# Antibody Fv design against a Streptomyces phage ABA sandwich domain-containing protein

Target sequence: MTAPDRVVVWLREAMDAAWRDAEAATSGPWHVTEYVAGSDYGFDAGVGTAPGEVDVVGHGYEGGGCERVQDARHIVRHNPHAVLRRIAADRELLDWGNWPGGGPDSRDAYEWAVRLLAEGWGWTEETT

Starting Fv, numbered sequentially along each chain: VH: QVQLVQSGAEVKKPGASVKVSCKASGYDFDVSYLHWVRQAPGQGLEWMGYIYLLRDTTEYNQKFKDRVTMTRDTSTSTVYMELSSLRSEDTAVYYCARLDFPAGSIDYWGQGTLVTVSS VL: DVVMTQSPLSLPVTLGQPASISCRSSQSLVGSYGYTLLHWFQQRPGQSPRRLIYKVSPRDSGVPDRFSGSGSGTDFTLKISRVEAEDVGVYYCSQSTYLPFTFGGGTKVEIK

Predicted structure:
Amino acid sequence: MTAPDRVVVWLREAMDAAWRDAEAATSGPWHVTEYVAGSDYGFDAGVGTAPGEVDVVGHGYEGGGCERVQDARHIVRHNPHAVLRRIAADRELLDWGNWPGGGPDSRDAYEWAVRLLAEGWGWTEETT
Amino acid sequence: QVQLVQSGAEVKKPGASVKVSCKASGYDFDVSYLHWVRQAPGQGLEWMGYIYLLRDTTEYNQKFKDRVTMTRDTSTSTVYMELSSLRSEDTAVYYCARLDFPAGSIDYWGQGTLVTVSS
Amino acid sequence: DVVMTQSPLSLPVTLGQPASISCRSSQSLVGSYGYTLLHWFQQRPGQSPRRLIYKVSPRDSGVPDRFSGSGSGTDFTLKISRVEAEDVGVYYCSQSTYLPFTFGGGTKVEIK
Repeated sequence: MTAPDRVVVWLREAMDAAWRDAEAATSGPWHVTEYVAGSDYGFDAGVGTAPGEVDVVGHGYEGGGCERVQDARHIVRHNPHAVLRRIAADRELLDWGNWPGGGPDSRDAYEWAVRLLAEGWGWTEETT
Repeated sequence: QVQLVQSGAEVKKPGASVKVSCKASGYDFDVSYLHWVRQAPGQGLEWMGYIYLLRDTTEYNQKFKDRVTMTRDTSTSTVYMELSSLRSEDTAVYYCARLDFPAGSIDYWGQGTLVTVSS
Repeated sequence: DVVMTQSPLSLPVTLGQPASISCRSSQSLVGSYGYTLLHWFQQRPGQSPRRLIYKVSPRDSGVPDRFSGSGSGTDFTLKISRVEAEDVGVYYCSQSTYLPFTFGGGTKVEIK
């Protein structure tokens, strides 16, 4: 297997794993639920499937939740639908090399683009 | 839990059209592929095409290309397959089916819709 | 179009005995990047097809381990190690490496 083939295989496996995790996660849109300013809880926010809910990231008696609202916003931005949509689009780019009618005009440009995509997913030369 | 629920059986005359619906639930409909496969009585399975719901694009088996149209209604998570200029050989059970995206394989099938074309 | 040829077309089997179904494709099912998109479906009488095996050998969730898939390139096999009464039905191989997706003609498994 050539080096470009190893990158593609690795990337497909990474995408497949992320897809399965997103499909298994709590479905539906996610929302930030902010706690009242000045509370004694030591955390500012949670994440739920409806406004005011904290069924994705909540807290127990001994802690939990998002210490900062910025962390909750980040979690919500990367909800399951957002992840699945991103993977679907990235997969289209990866699969472009196999389109009927010839695919990309330049294999070097394609392989470079796929390498960049893989690096964004966490590929390094030490990855196997 | 993934479910695909199809509209009921239809009886049509040659030359008519039929429109079969498939309502999906239990998964993220908007980023999925939905396929249509038919099975004539006592026969095997024949792939008709798919609709890719993220881009609202279709791919049809060339055998049906001039007669089949697949569409979606995202507000109801429903796909429609319309087959026109019906012939007696179009008598079949029509299935919608979900693509297991990582595997590249159909995994969940609707219950099927019998379409009977007779004079 | 990739032609999928199954044999046998009819397979009467004694309960508890093994069964083997062959599937041959008219061209290699190994796509780019080395994936082989060959799958097996079971259709019990009066039911929709059910996926048993995908990508040659992995079993779908809830499929008993008496079902196993193997093969490469153009030659593939589904084995049932000990046939049970619930295994009656028609078995189809299918490829999704190329469009259009194509299916084998089916193998009817029945208890003799």

All structures and binding effects described here are computed predictions, not measurements.

## CDR-H3 and CDR-L1

VH P102→S, in CDR-H3, ranks far below the starting design. The proline packs against D16, W19 and R20 on a target helix, whereas the serine variant cannot be placed on the target with confidence. The loss may reflect the missing nonpolar surface, a more flexible loop, or both.

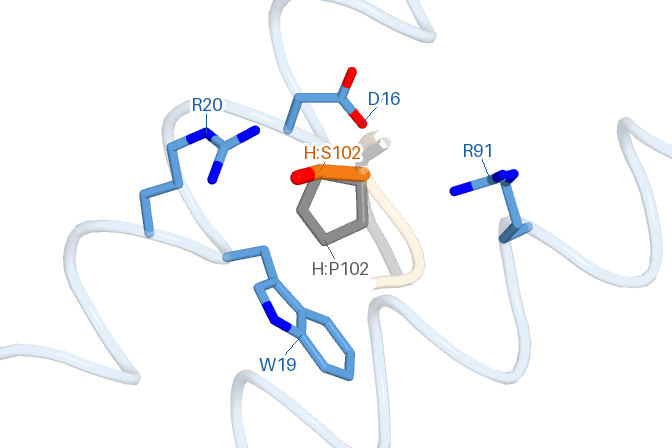
VH P102→S near target D16, W19 and R20, with the variant laid onto the earlier pose (old side chain gray, new one orange, target residues blue). In every panel, a dashed line is a polar contact in that particular model; only those that persist from model to model count as bonds in the text.

With VL Y33→H, in CDR-L1, predicted binding is reduced. The tyrosine lies against target V8 and N98, but the smaller, more polar histidine only grazes V8, V9 and R12. New contacts elsewhere, VH F101 with target A88 and VL L99 with target W99, apparently do not compensate. The starting design remains the parent.

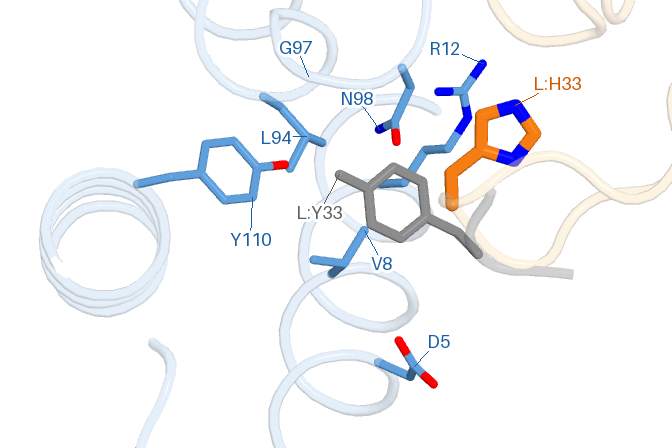
VL Y33→H beside target V8, R12 and N98.

VH P102→G is predicted to be very harmful. As with serine, no reliable complex emerges to compare with the proline's packing on target D16, W19 and R20. Glycine has no side chain to cover that patch and allows the backbone more freedom, so either explanation remains possible.

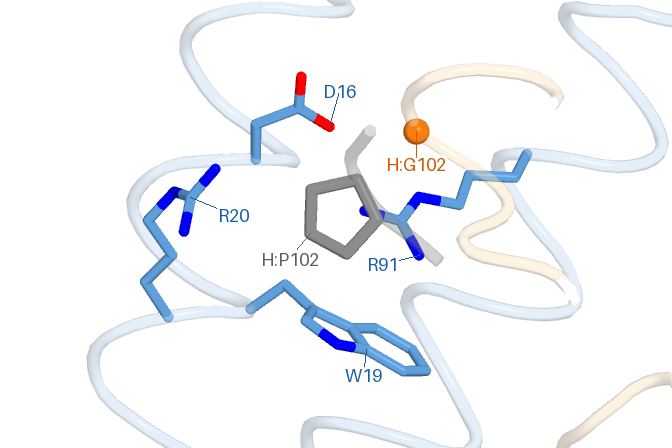
VH P102→G with target D16, W19 and R20.

## CDR-H1 and the surrounding loops

VH D28→Y, in CDR-H1, scores above the parent. The aspartate hydrogen-bonds to target H81 and touches H81 and L84. The tyrosine keeps both packing contacts, adds target P80 and forms a hydrogen bond to the backbone of G28 in a target loop. Its ring probably suits the nonpolar proline and leucine better than a carboxylate does.

The neighboring contacts change too. VH D30 takes over the hydrogen bond to target H81, packs against it and forms a salt bridge with R85, while VH L54 loses contact with R85. The gain may therefore come partly from this rearrangement. The variant becomes the new parent.

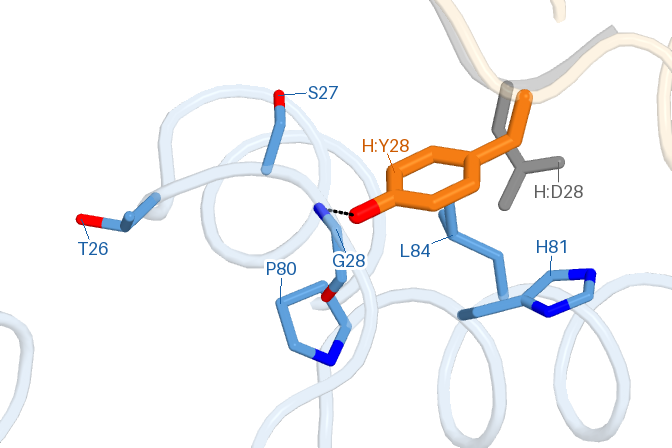
VH D28→Y among target G28, P80, H81 and L84.

The next step, VL Y33→A, ranks lower. In the current parent, this CDR-L1 tyrosine packs against target V8, R12 and L94 and hydrogen-bonds to D95. Alanine retains only faint contact with V8, V9 and R12, although VL Y35 gains a hydrogen bond to target E13. Together with the histidine result, this suggests that the position needs a side chain large enough to span these helical residues.

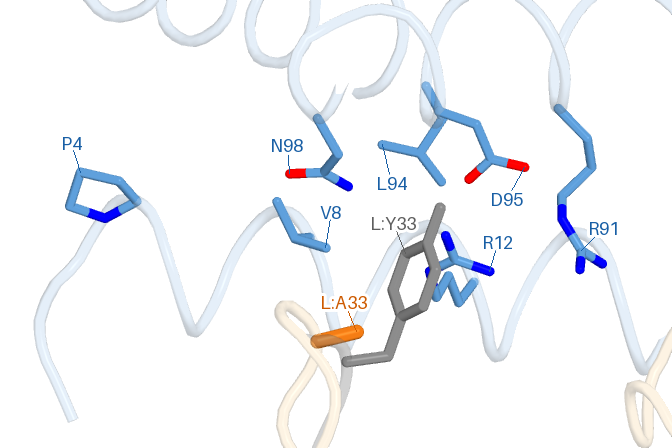
VL Y33→A with target V8, R12, L94 and D95.

VH D100→W, in CDR-H3, is expected to give a much weaker binder. The aspartate forms a salt bridge with target R20, whereas the tryptophan rests against W19 and E23 and hydrogen-bonds to E23. Farther away, VL Y33 loses its contacts with target L94 and D95 and picks up Y110, and VL L99 meets target P100. The lost charge pair and a shift in the binding pose are both plausible causes, and the new aromatic packing does not offset the damage.

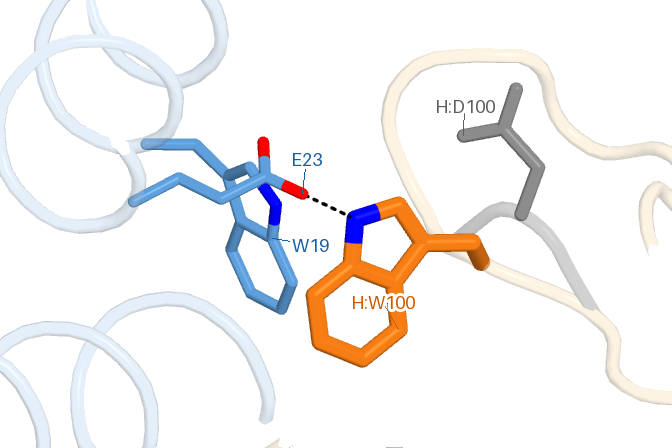
VH D100→W near target W19 and E23, with the old binder laid onto the new pose.

## CDR-H2 and the middle of CDR-H3

Predicted binding is essentially unchanged by VH Y52→K, in CDR-H2. The tyrosine packs against target E92 and hydrogen-bonds to it, while the lysine makes only marginal contact with E92 and W99. VH R55 also loses its packing on E92, and VH L54 gains contact with target A89. The contacts do not explain this tolerance, though a positive charge near the glutamate may help. The parent keeps its tyrosine.

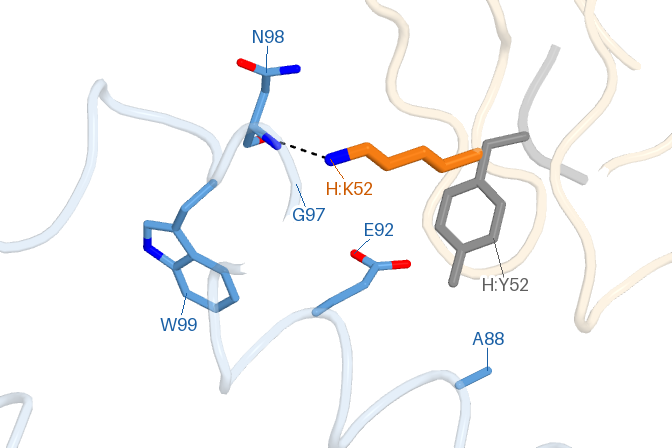
VH Y52→K near target E92 and W99.

VH F101→H, in CDR-H3, ranks about level with the parent. Both rings pack against target W19 and R91, and the histidine variant adds hydrogen bonds to R91 through its side chain and backbone. These bonds may simply balance the cost of burying a more polar ring. The mutation is not carried forward.

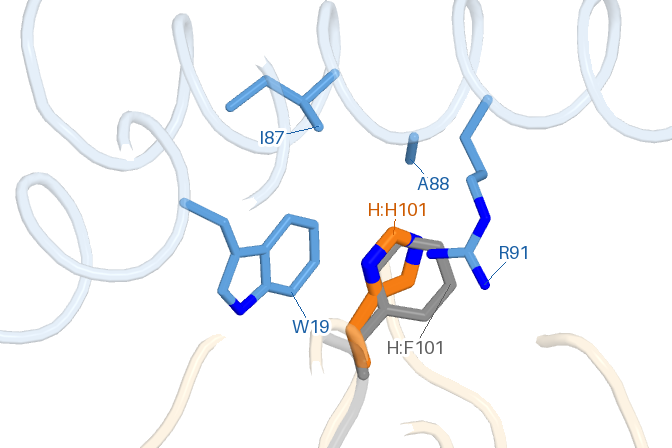
VH F101→H beside target W19 and R91.

VH P102→V is predicted to be harmless. Valine reproduces the proline's packing on target D16, W19 and R20, as well as the backbone hydrogen bond to R12 seen in the current parent. The proline ring thus appears dispensable if a compact nonpolar side chain takes its place. With no gain, proline stays.

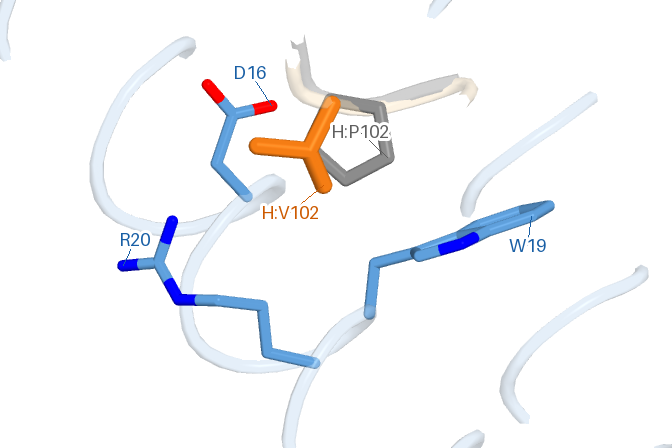
VH P102→V against target D16, W19 and R20.

At the adjacent position, VH A103→G leaves the ranking about where it was. Alanine and glycine each just brush target R20, so the methyl group probably contributes little. VH F101 gains packing and a backbone hydrogen bond with target R12, and VL Y35 gains a hydrogen bond to target D16, without a net predicted benefit. The parent is retained.

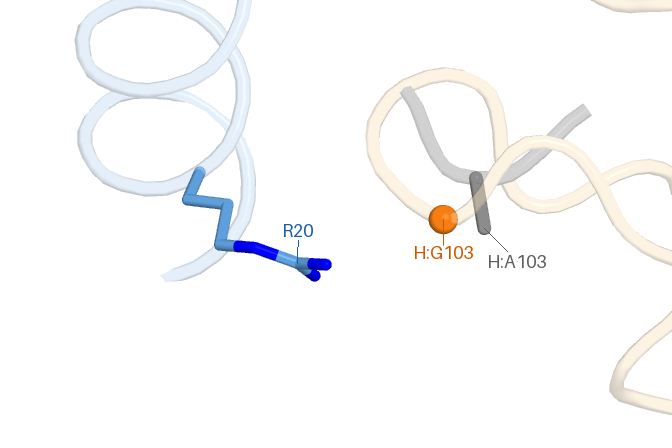
VH A103→G next to target R20.

## Contacts along the target's C-terminal helices

VL S32→E, in CDR-L1, is predicted to be neutral and is not adopted. The serine makes only slight contact with target P4 and N98 in this parent. Glutamate reaches N98, packing against it and forming a hydrogen bond, but the cost of taking a charged group partly out of water may cancel that gain.

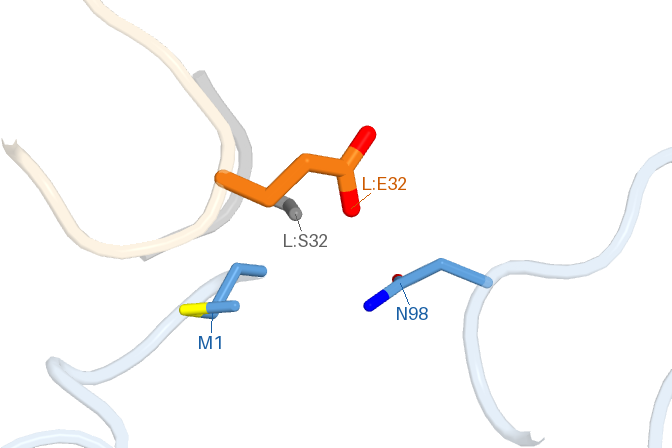
VL S32→E with target M1 and N98.

VH V31→H, in CDR-H1, scores far below the parent. The valine nestles against target W19, L84 and R85, where two helices meet, and the histidine variant has no dependable modelled position on the target. A larger, polar ring probably fits poorly in this largely nonpolar recess.

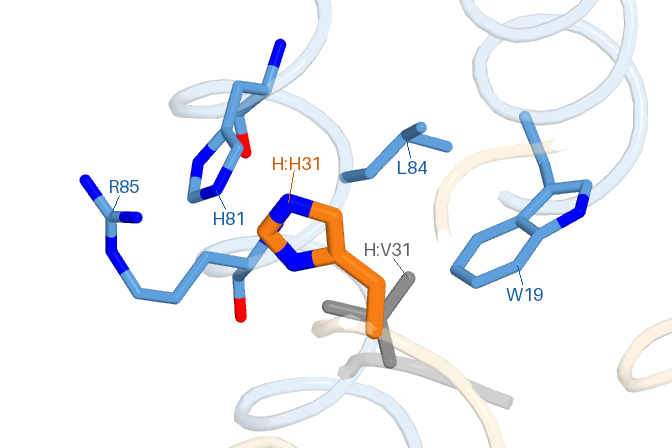
VH V31→H near target W19, L84 and R85.

VH Y52→F, in CDR-H2, is expected to make a weaker binder. Phenylalanine still packs against target E92 but lacks the hydroxyl for a hydrogen bond, and VH L54 again gains contact with target A89. Because lysine is tolerated without that bond, the bond itself cannot be the whole explanation. A reading that fits both variants is that E92 favors a polar or positively charged neighbor over a purely nonpolar one.

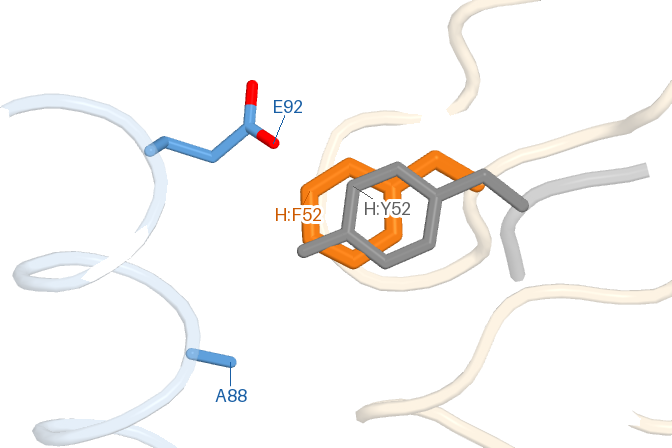
VH Y52→F beside target A88 and E92.

Predicted binding is sharply reduced by VH R55→N, also in CDR-H2. The arginine lies along target E92 and forms a salt bridge with it. Asparagine is shorter and uncharged, and the placement of this variant on the target is uncertain. The charge pair is likely an important anchor, although this step does not separate charge from reach.

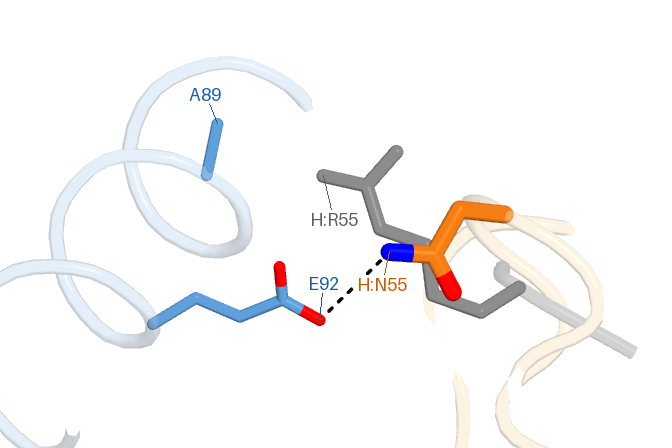
VH R55→N with target A89 and E92.

VH P102→S, now made in the parent carrying VH Y28, ranks lower. This time a modelled complex shows the serine hydrogen-bonding to target D16 and R91 and packing only against D16. The proline's contacts with W19 and R20 and its backbone hydrogen bond to R12 are gone, and VH F101 also loses W19. Given the tolerance for valine, the likely lesson is that new polar bonds do not replace nonpolar coverage of the target tryptophan.

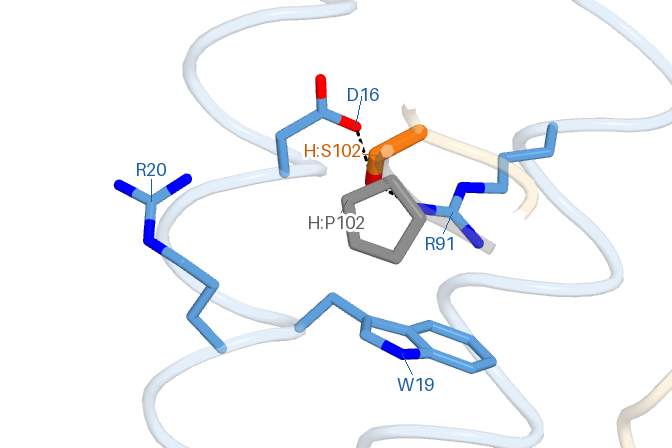
VH P102→S among target D16, W19, R20 and R91.

With VL S32→Y, predicted binding is improved. Where serine only skims target P4 and N98, tyrosine packs against V8, G97 and N98 and hydrogen-bonds to Y110. Glutamate at this position also reaches N98 but brings no gain, which suggests that the benefit comes from the ring's broader coverage, the bond to Y110, or both. The mutation is carried forward.

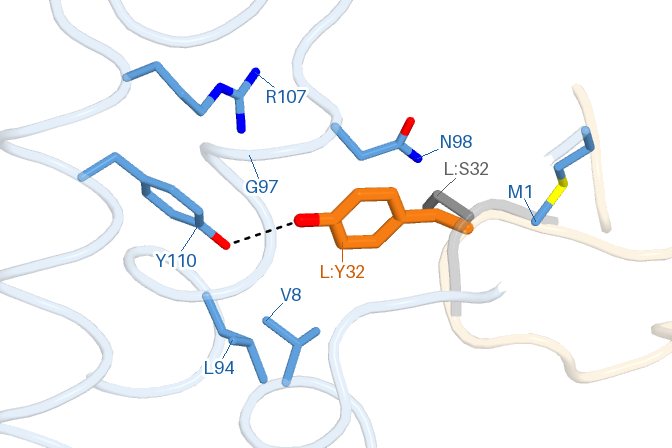
VL S32→Y with target V8, G97, N98 and Y110.

## The resulting interface

The best design combines VH D28→Y and VL S32→Y. It ranks far above the starting Fv, and its predicted interface is moderately confident.

Final sequence: VH: QVQLVQSGAEVKKPGASVKVSCKASGYYFDVSYLHWVRQAPGQGLEWMGYIYLLRDTTEYNQKFKDRVTMTRDTSTSTVYMELSSLRSEDTAVYYCARLDFPAGSIDYWGQGTLVTVSS VL: DVVMTQSPLSLPVTLGQPASISCRSSQSLVGYYGYTLLHWFQQRPGQSPRRLIYKVSPRDSGVPDRFSGSGSGTDFTLKISRVEAEDVGVYYCSQSTYLPFTFGGGTKVEIK

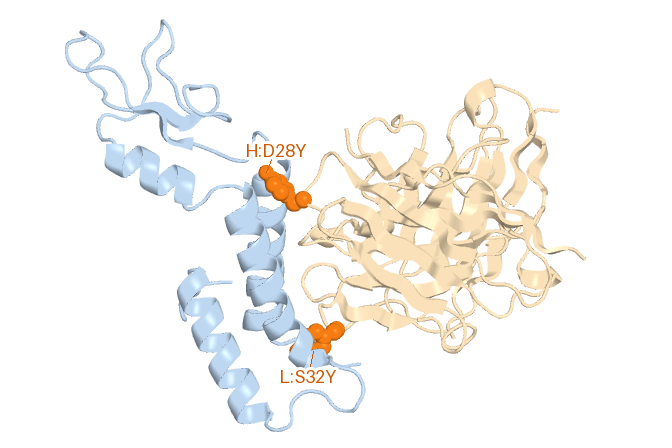
The whole final complex, with the target pale blue, the binder pale orange and the side chains that differ from the start as orange spheres.

The predictions favor compact nonpolar side chains around target W19: valine at VH 31, and proline or valine at VH 102. Beside them, VH 101 accepts either phenylalanine or histidine against target W19 and R91. Target E92 is best served by arginine at VH 55, with tyrosine or lysine at VH 52. Salt bridges from VH D30 to target R85 and from VH R98 to target E23 also appear in the model, but neither is tested by mutation.

Toward the edges, the predictions favor tyrosines, which combine broad packing with a hydrogen bond. VH Y28 covers target P80, H81 and L84, VL Y32 covers V8, G97 and N98, and VL Y33 spans V8, R12 and L94 while bonding to D95.

The changes to avoid are serine or glycine at VH 102, histidine at VH 31, tryptophan in place of VH D100, smaller residues at VL 33, and phenylalanine at VH 52 or asparagine at VH 55. Extra hydrogen bonds alone are a poor guide, since this target is predicted to reward them mainly when they come with added packing.